Interviewer: A phenylalanine on our target, an HTH domain-containing protein, meets both helices of a 64-residue minibinder. How much can we know about this interface?

The target sequence is: MPKRYFERLQTIDYLIRIKGTGKPAHLAKRLRISERTLFEFLKMMKELGAPIAYDRYKESYYYSEKGGFNIRFVKNLTLALIALQGMFTNISFLLP

The starting binder, our first template, is: DESKLDRLLRDLLITAAASMRELREGARTLSREEFEALAERAAREIHRMIREVLAQMEREARAQ

Predicted starting complex, target first:
């Protein structure tokens, strides 16, 4: 089971992509974190642009928009950092 | 037990998320000049924090 901050984030992202998170309490228990901590992860991901929604029938979080989340939380942390750097280098997409 | 690298990464991602929230609000409410100043300040801070994470990654890789 994931024990490190980045590994937990990678697990959350993966499970959302395959629509396999389960209910919030189940996901939090799987990650060995509190529900409060899980919601902090989800809030942070949403603030970075992740279009996270919840499907009550499938009992899973999912990405509601095509393409999902632009920052890939893969095992290559360097690539994730490059993506994050790029997001803050070119922020014109936020302008109306 | 949280390592130094994990702490730096958590701090980076939390700060980046807060900065994006501020930038989204600023894009709606600030003049272009004010928005660009806010964005430049956010970028400098995020890039600085990224460099610290990268440096810590190198230090831990050499210690292994």
């Amino acid at each position: 089971m994931p024990k490190r901050y980045f590994e937990r984030l990678q697990t959350i992202d993966y499970l959302i992509r395959i629509k396999g998170t389960g209910k919030p309490a189940h996901l939090a228990k799987r990650l060995r974190i509190s529900e409060r901590t899980l919601f902090e992860f989800l809030k942070m991901m949403k603030e970075l642009g992740a279009p996270i929604a919840y499907d009550r029938y499938k009992e899973s979080y999912y990405y509601s928009e095509k393409g999902g989340f632009n920052i890939r939380f893969v095992k290559n942390l360097t690539l994730a950092l490059i993506a994050l750097q790029g997001m803050f280098t070119n922020i014109s997409f936020l302008l109306p | 037990d949280e390592s130094k690298l994990d702490r730096l990464l958590r701090d980076l991602l939390i700060t980046a998320a807060a900065s994006m929230r501020e930038l989204r609000e600023g894009a709606r409410t600030l003049s272009r000049e004010e928005f660009e100043a806010l964005a430049e300040r956010a970028a400098r801070e995020i890039h600085r924090m990224i460099r610290e994470v990268l440096a810590q990654m190198e230090r831990e890789a050499r210690a292994q």

Designer: Every structure and outcome here is a computed prediction, untested by experiment. That residue is the target's Phe88, part of a largely hydrophobic stretch running from Leu77 to Leu95. The binder's first helix also reaches target Tyr5, Met44 and Glu47.

Interviewer: Would replacing the template with the A16Y+R24F mutant improve our binder?

Designer: No, a large setback is predicted, with no reliable placement on the target. Binder Ala16 normally sits against target Leu84 and Phe88, while binder Arg24 touches target Leu94 and hydrogen-bonds to the Glu47 backbone. Tyrosine may crowd the first site, and a phenylalanine side chain cannot make that bond.

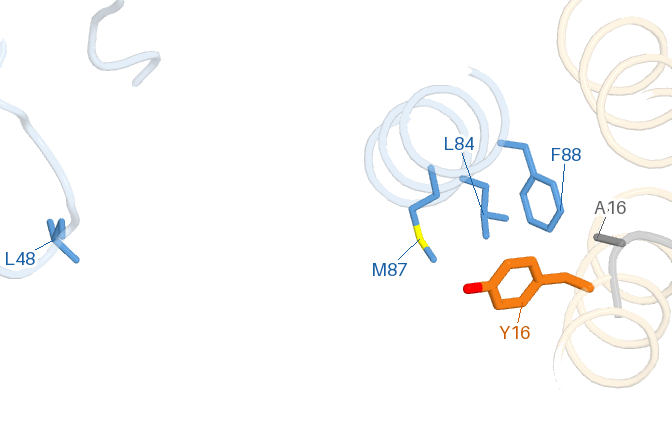
A16Y is shown with the old side chain gray, the new one orange, and target Leu48, Leu84, Met87 and Phe88 blue. Here and below, any dashes link polar atoms that lie close in one sampled model; the description keeps to bonds found in a majority of the models.

Interviewer: Does D1P+I14Q bind less well than the template?

Designer: No, it is predicted to bind better, and it becomes the template. Binder position 1 makes no lasting contact either way. Neither does Ile14, but Gln14 lies against target Met44, and binder Asp6 picks up target Lys3. Those contacts may help, though neither swap can be credited alone.

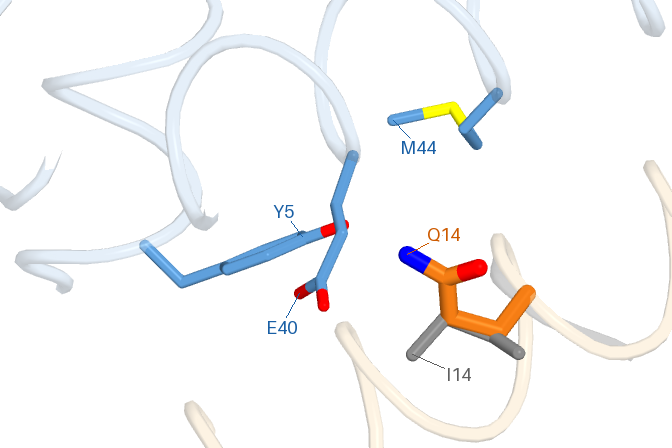
I14Q is shown with target Tyr5, Glu40 and Met44.

Interviewer: Would binding be better or worse after L13F+H47A?

Designer: Far worse, the prediction says. In the template, binder Leu13 touches target Tyr5 and Met44, and binder His47, on the second helix, touches target Gln85. The mutant enlarges one side chain and trims the other, and its position is too uncertain to show which matters.

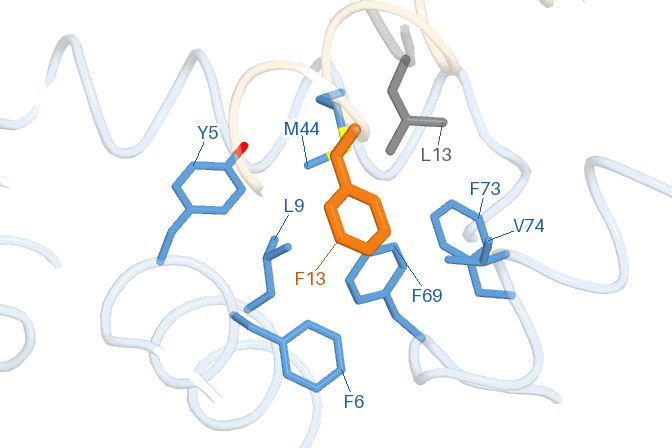
L13F is shown with target residues including Tyr5, Phe6, Leu9 and Met44.

Interviewer: True or false: A16Y alone makes a weaker binder.

Designer: True, it is predicted to be much weaker, with no dependable bound arrangement. So this swap does harm even with binder Arg24 intact. Alanine's methyl group fits against target Leu84 and Phe88, where there is probably no room for a phenol ring.

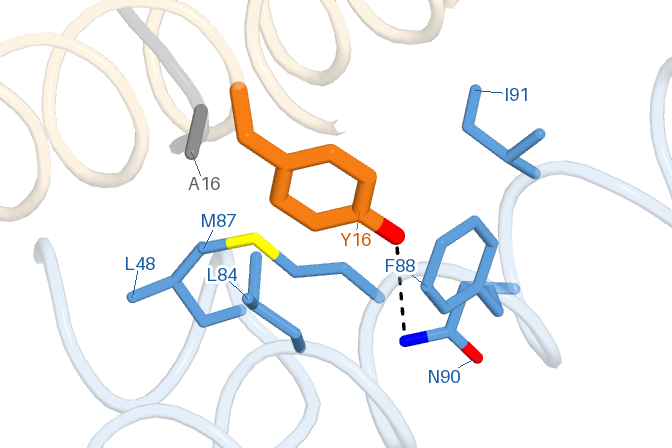
A16Y is shown with target residues including Leu84, Met87, Phe88 and Ile91.

Interviewer: Would you expect R10F+Q14V to help the binder engage?

Designer: No, it should hinder engagement severely. Binder Arg10 rests on target Tyr5, and binder Gln14 on target Met44. A rigid ring and a short, branched valine may not substitute for those flexible chains, but the mutant has no trustworthy fit to inspect.

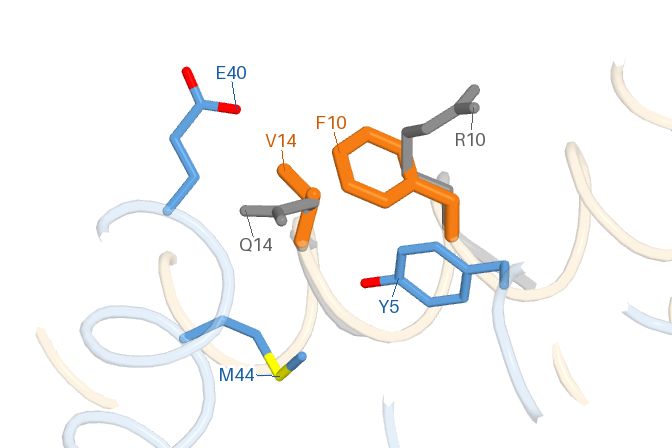
R10F+Q14V is overlaid on the template's pose, with target Tyr5, Glu40 and Met44.

Interviewer: Would moving to R10N+R24H improve on the template?

Designer: No, the computed result is a major setback, with the docking unresolved. Both binder arginines become shorter residues, which may fall short of target Tyr5 and the Glu47 backbone. Either loss could be responsible.

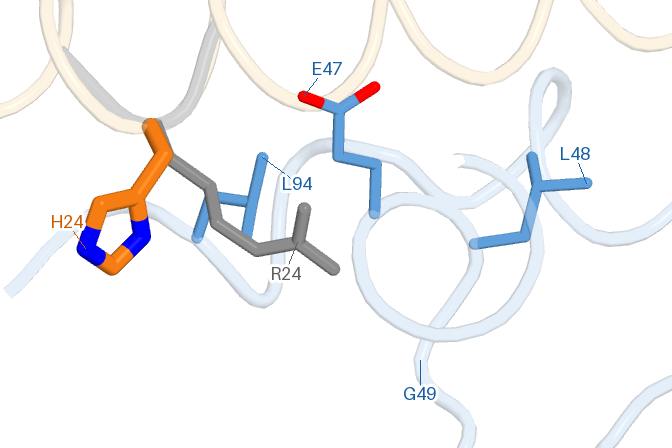
R24H is overlaid on the template's pose, with target Glu47, Leu48, Gly49 and Leu94.

Interviewer: Does L13F on its own bind less well than the template?

Designer: No, it is expected to bind better, and it is carried forward. Binder Phe13 keeps leucine's contacts with target Tyr5 and Met44 and adds target Phe6, Leu9 and Leu84. Binder Leu5 also meets target Pro2. The ring seems to fill a hydrophobic hollow more completely. That points to H47A, alone or in combination, as the trouble in the earlier pair.

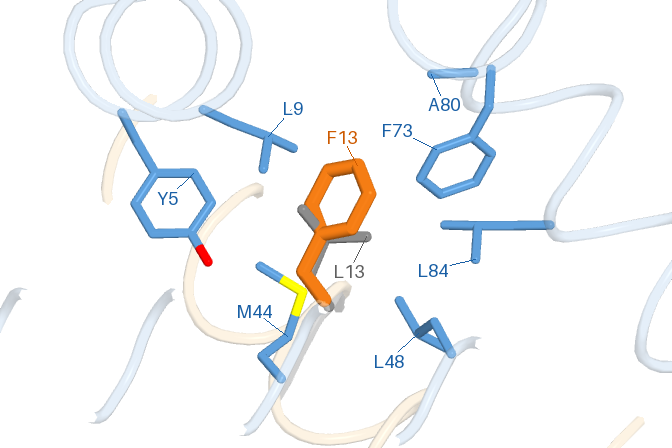
L13F is shown with target residues including Tyr5, Leu9, Met44 and Leu84.

Interviewer: Is binding better or worse after E45R?

Designer: Much worse, as modelled, and the binder finds no convincing position. Its Glu45, on the second helix, has no steady partner on the target, so the contacts don't explain the cost of this charge reversal.

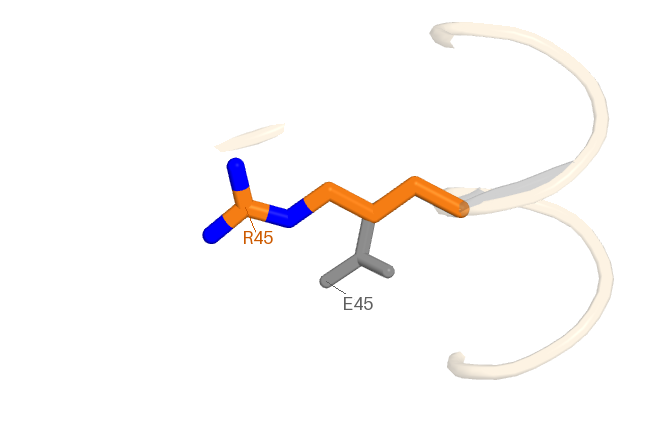
E45R is overlaid on the template's pose, with no target residue near enough to draw.

Interviewer: True or false: D6Q+R21T weakens binding.

Designer: True, predicted binding falls sharply, leaving no clear pose. Binder Asp6 lies along target Lys3, Arg4 and Tyr5, hydrogen-bonding to the backbone of the last two. Binder Arg21 forms a salt bridge with target Glu47, despite the target's positive Lys43 nearby. Each swap removes a charge, so either polar anchor may suffer.

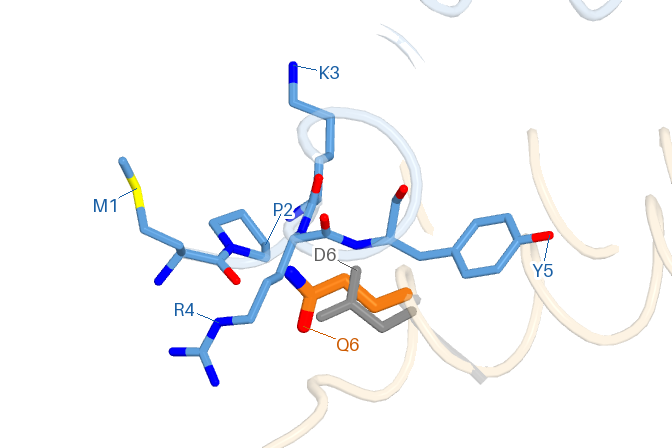
D6Q is overlaid on the template's pose, with target Met1 through Tyr5.

Interviewer: Should F13N+A27M help the binder engage?

Designer: No, it is expected to hinder it greatly, and no reliable complex emerges. A small, polar asparagine would plausibly leave the hollow around binder Phe13 unfilled. Binder Ala27 touches target Leu94, though, and methionine's extra bulk there could also contribute.

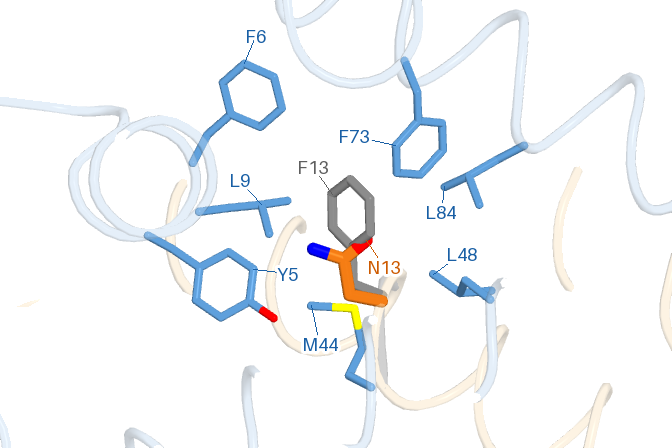
F13N is overlaid on the template's pose, with target residues including Tyr5, Leu9, Met44 and Leu84.

Interviewer: Would trading the template for A42P+A43R improve the binder?

Designer: Yes, an improvement is predicted, and this is the new template. Both binder alanines touch target Phe88, as do their replacements, and Arg43 adds a hydrogen bond to its backbone. Binder Ala27 and Arg32 gain target Leu95, and binder His47 bonds to target Thr89, while binder Leu5 leaves target Pro2. Proline usually strains a helix, so it might reshape this one usefully, but its effect can't be separated from the arginine's.

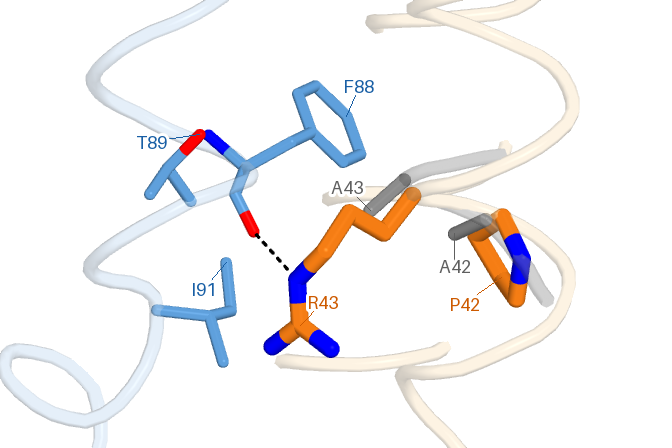
A42P+A43R is shown with target Phe88, Thr89 and Ile91.

Interviewer: Does D11G+A18R bind less well than that template?

Designer: No, about as well in the prediction, so the template stays. Binder position 11 has no persistent target contact before or after, and position 18 only grazes target Glu47 as alanine or arginine. No new salt bridge appears, despite the opposite charges.

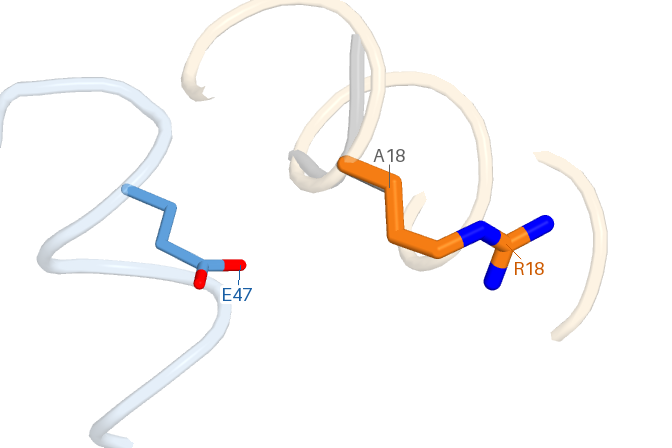
A18R is shown with target Glu47.

Interviewer: Would the binder do better or worse with R24A+F35V?

Designer: Far worse, by the computation, with its placement left in doubt. Alanine cannot supply binder Arg24's hydrogen bond to the target's Glu47 backbone. Valine offers less surface than binder Phe35, which covers target Ile91, Leu94 and Leu95. Either swap could loosen this end of the interface.

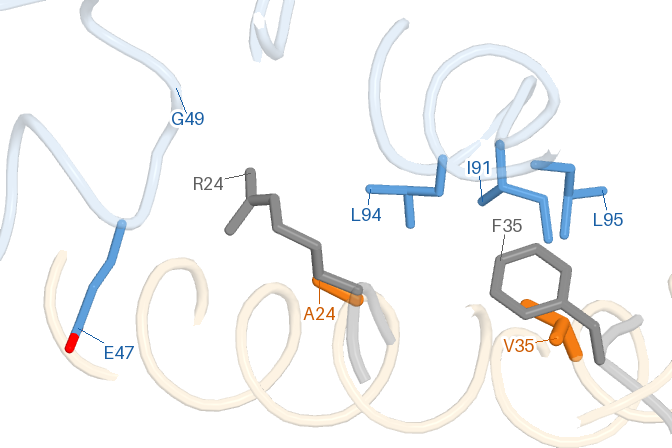
R24A+F35V is shown with target Glu47, Gly49, Ile91, Leu94 and Leu95.

Interviewer: True or false: F13S+A17K gives a weaker binder.

Designer: True, it is modelled as far weaker. In this template, binder Phe13 contacts target Tyr5, Leu9, Met44, Leu48 and Leu84, and binder Ala17 nestles against target Met44, Glu47 and Leu48. Neither replacement holds a contact. Binder Asp6 also loses target Arg4 and Tyr5, although binder Glu36 gains a hydrogen bond to target Ser92. Serine may be too small and polar for its site, and lysine too long for its own.

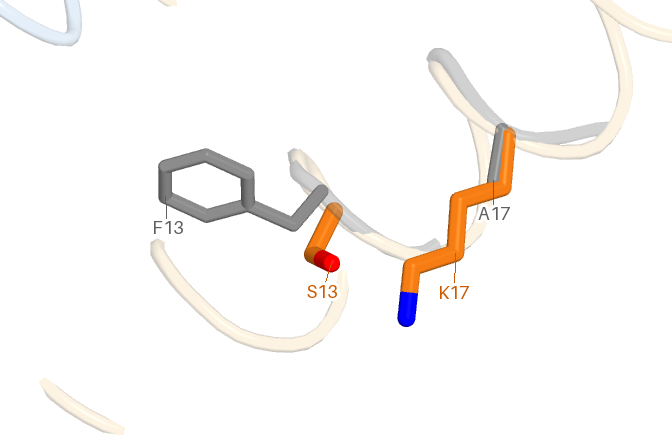
F13S+A17K is shown with the template overlaid on the mutant's pose and no target residue near enough to draw.

Interviewer: Would you expect R10K+V53F to help engagement?

Designer: No, it is predicted to hinder it. Binder Lys10 still touches target Tyr5, and binder Phe53 adds target Pro2 and Leu77 to valine's contact with Leu81. Binder Leu5 and Asp6 gain contacts at the target's N-terminus too, but binder Ile50 loses target Leu81. The ring may disturb neighbouring packing, though the lysine could share the blame. More contacts need not mean a better fit.

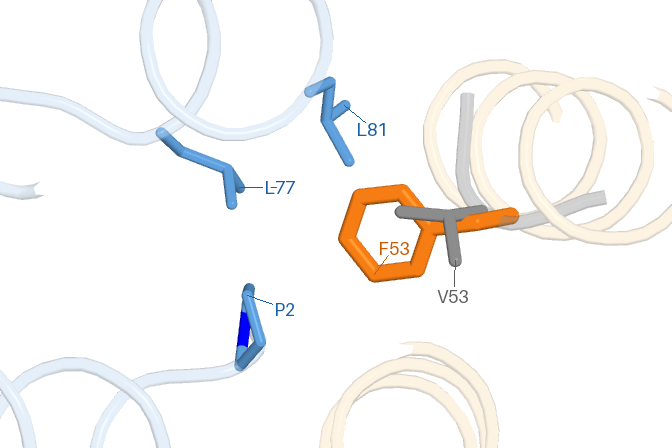
V53F is shown with target Pro2, Leu77 and Leu81.

Interviewer: Would adopting R24K+I50L be an improvement?

Designer: No, it is a predicted setback. Binder Lys24 keeps the bond to target Glu47 and adds Leu94, and binder Leu50 still meets target Leu81 and Gln85. The losses lie elsewhere: binder Leu9 and Arg43 stop packing against target Tyr5 and Phe88 respectively, and binder His47 loses its bond to target Thr89. Even conservative swaps seem able to shift the wider interface.

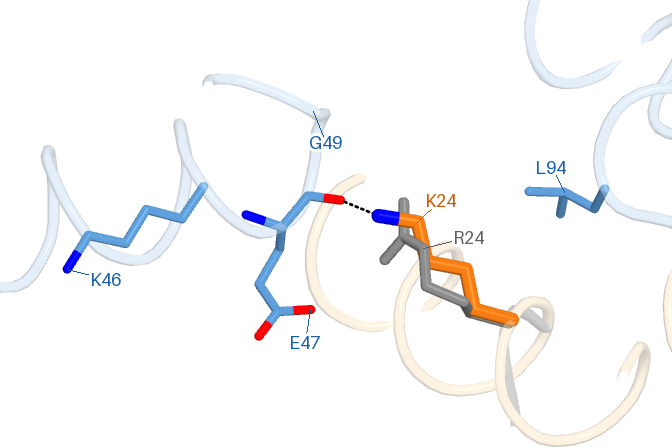
R24K is shown with target Lys46, Glu47, Gly49 and Leu94.

Interviewer: Does I50Y+M57Y bind less well than the template?

Designer: Yes, less well, as predicted. The tyrosines keep the same target partners, Leu81 and Gln85 for position 50 and Leu77 for position 57. Binder His47, however, moves its hydrogen bond from target Thr89 to Gln85. The larger rings may nudge the second helix out of its preferred position.

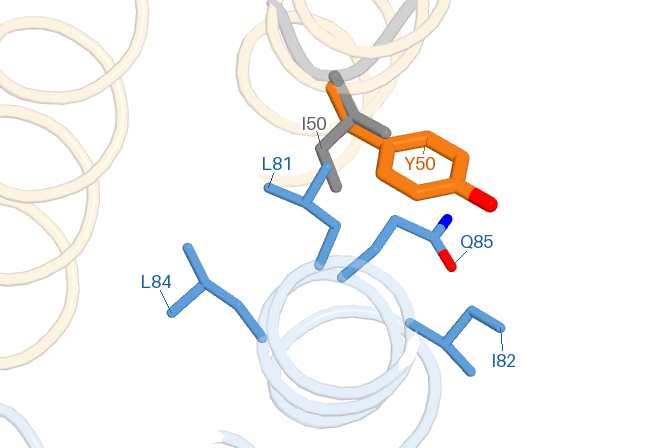
I50Y is shown with target Leu81, Ile82, Leu84 and Gln85.

Interviewer: Which design comes out best overall?

Designer: The one carrying D1P+L13F+I14Q+A42P+A43R, which is predicted to bind far better than the start and has a confidently modelled interface.

Its sequence is: PESKLDRLLRDLFQTAAASMRELREGARTLSREEFEALAERPRREIHRMIREVLAQMEREARAQ

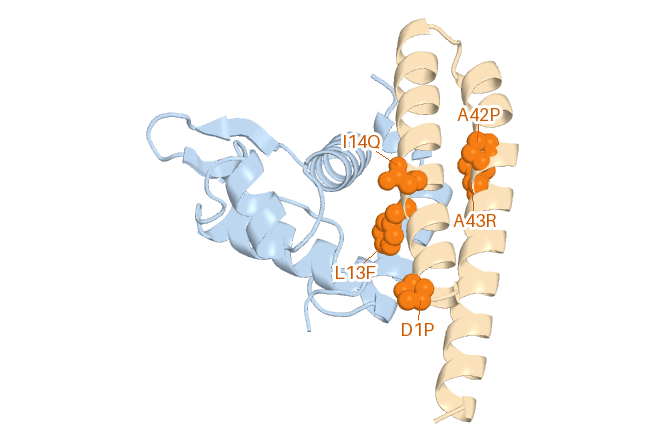
The final complex is shown with the target pale blue, the binder pale orange and the changed side chains as orange spheres.

Interviewer: What does this target want from a binder?

Designer: The predictions favor a close hydrophobic fit around two centres. One is phenylalanine at binder position 13, among target Tyr5, Leu9, Met44, Leu48 and Leu84. The other is target Phe88, enclosed by binder Ala16, Ser19, Met20, Leu23, Ile46 and the Pro42 and Arg43 pair. On the flanks, binder Phe35 covers target Ile91, Leu94 and Leu95, while the binder's aliphatic Ile50, Val53, Leu54 and Met57 line target Leu77 and Leu81.

They also favor keeping the polar anchors: binder Asp6 at target Arg4 and Tyr5, binder Arg21 and Arg24 at target Glu47, and binder His47 at target Gln85 and Thr89. These are only changed in paired swaps, so their individual worth is uncertain.

The clearest things to avoid are tyrosine at binder position 16 and arginine at 45. Less directly, the predictions argue against small polar residues at 13, lysine at 17, shorter side chains at 10, 24 and 35, and aromatic rings at 50, 53 and 57.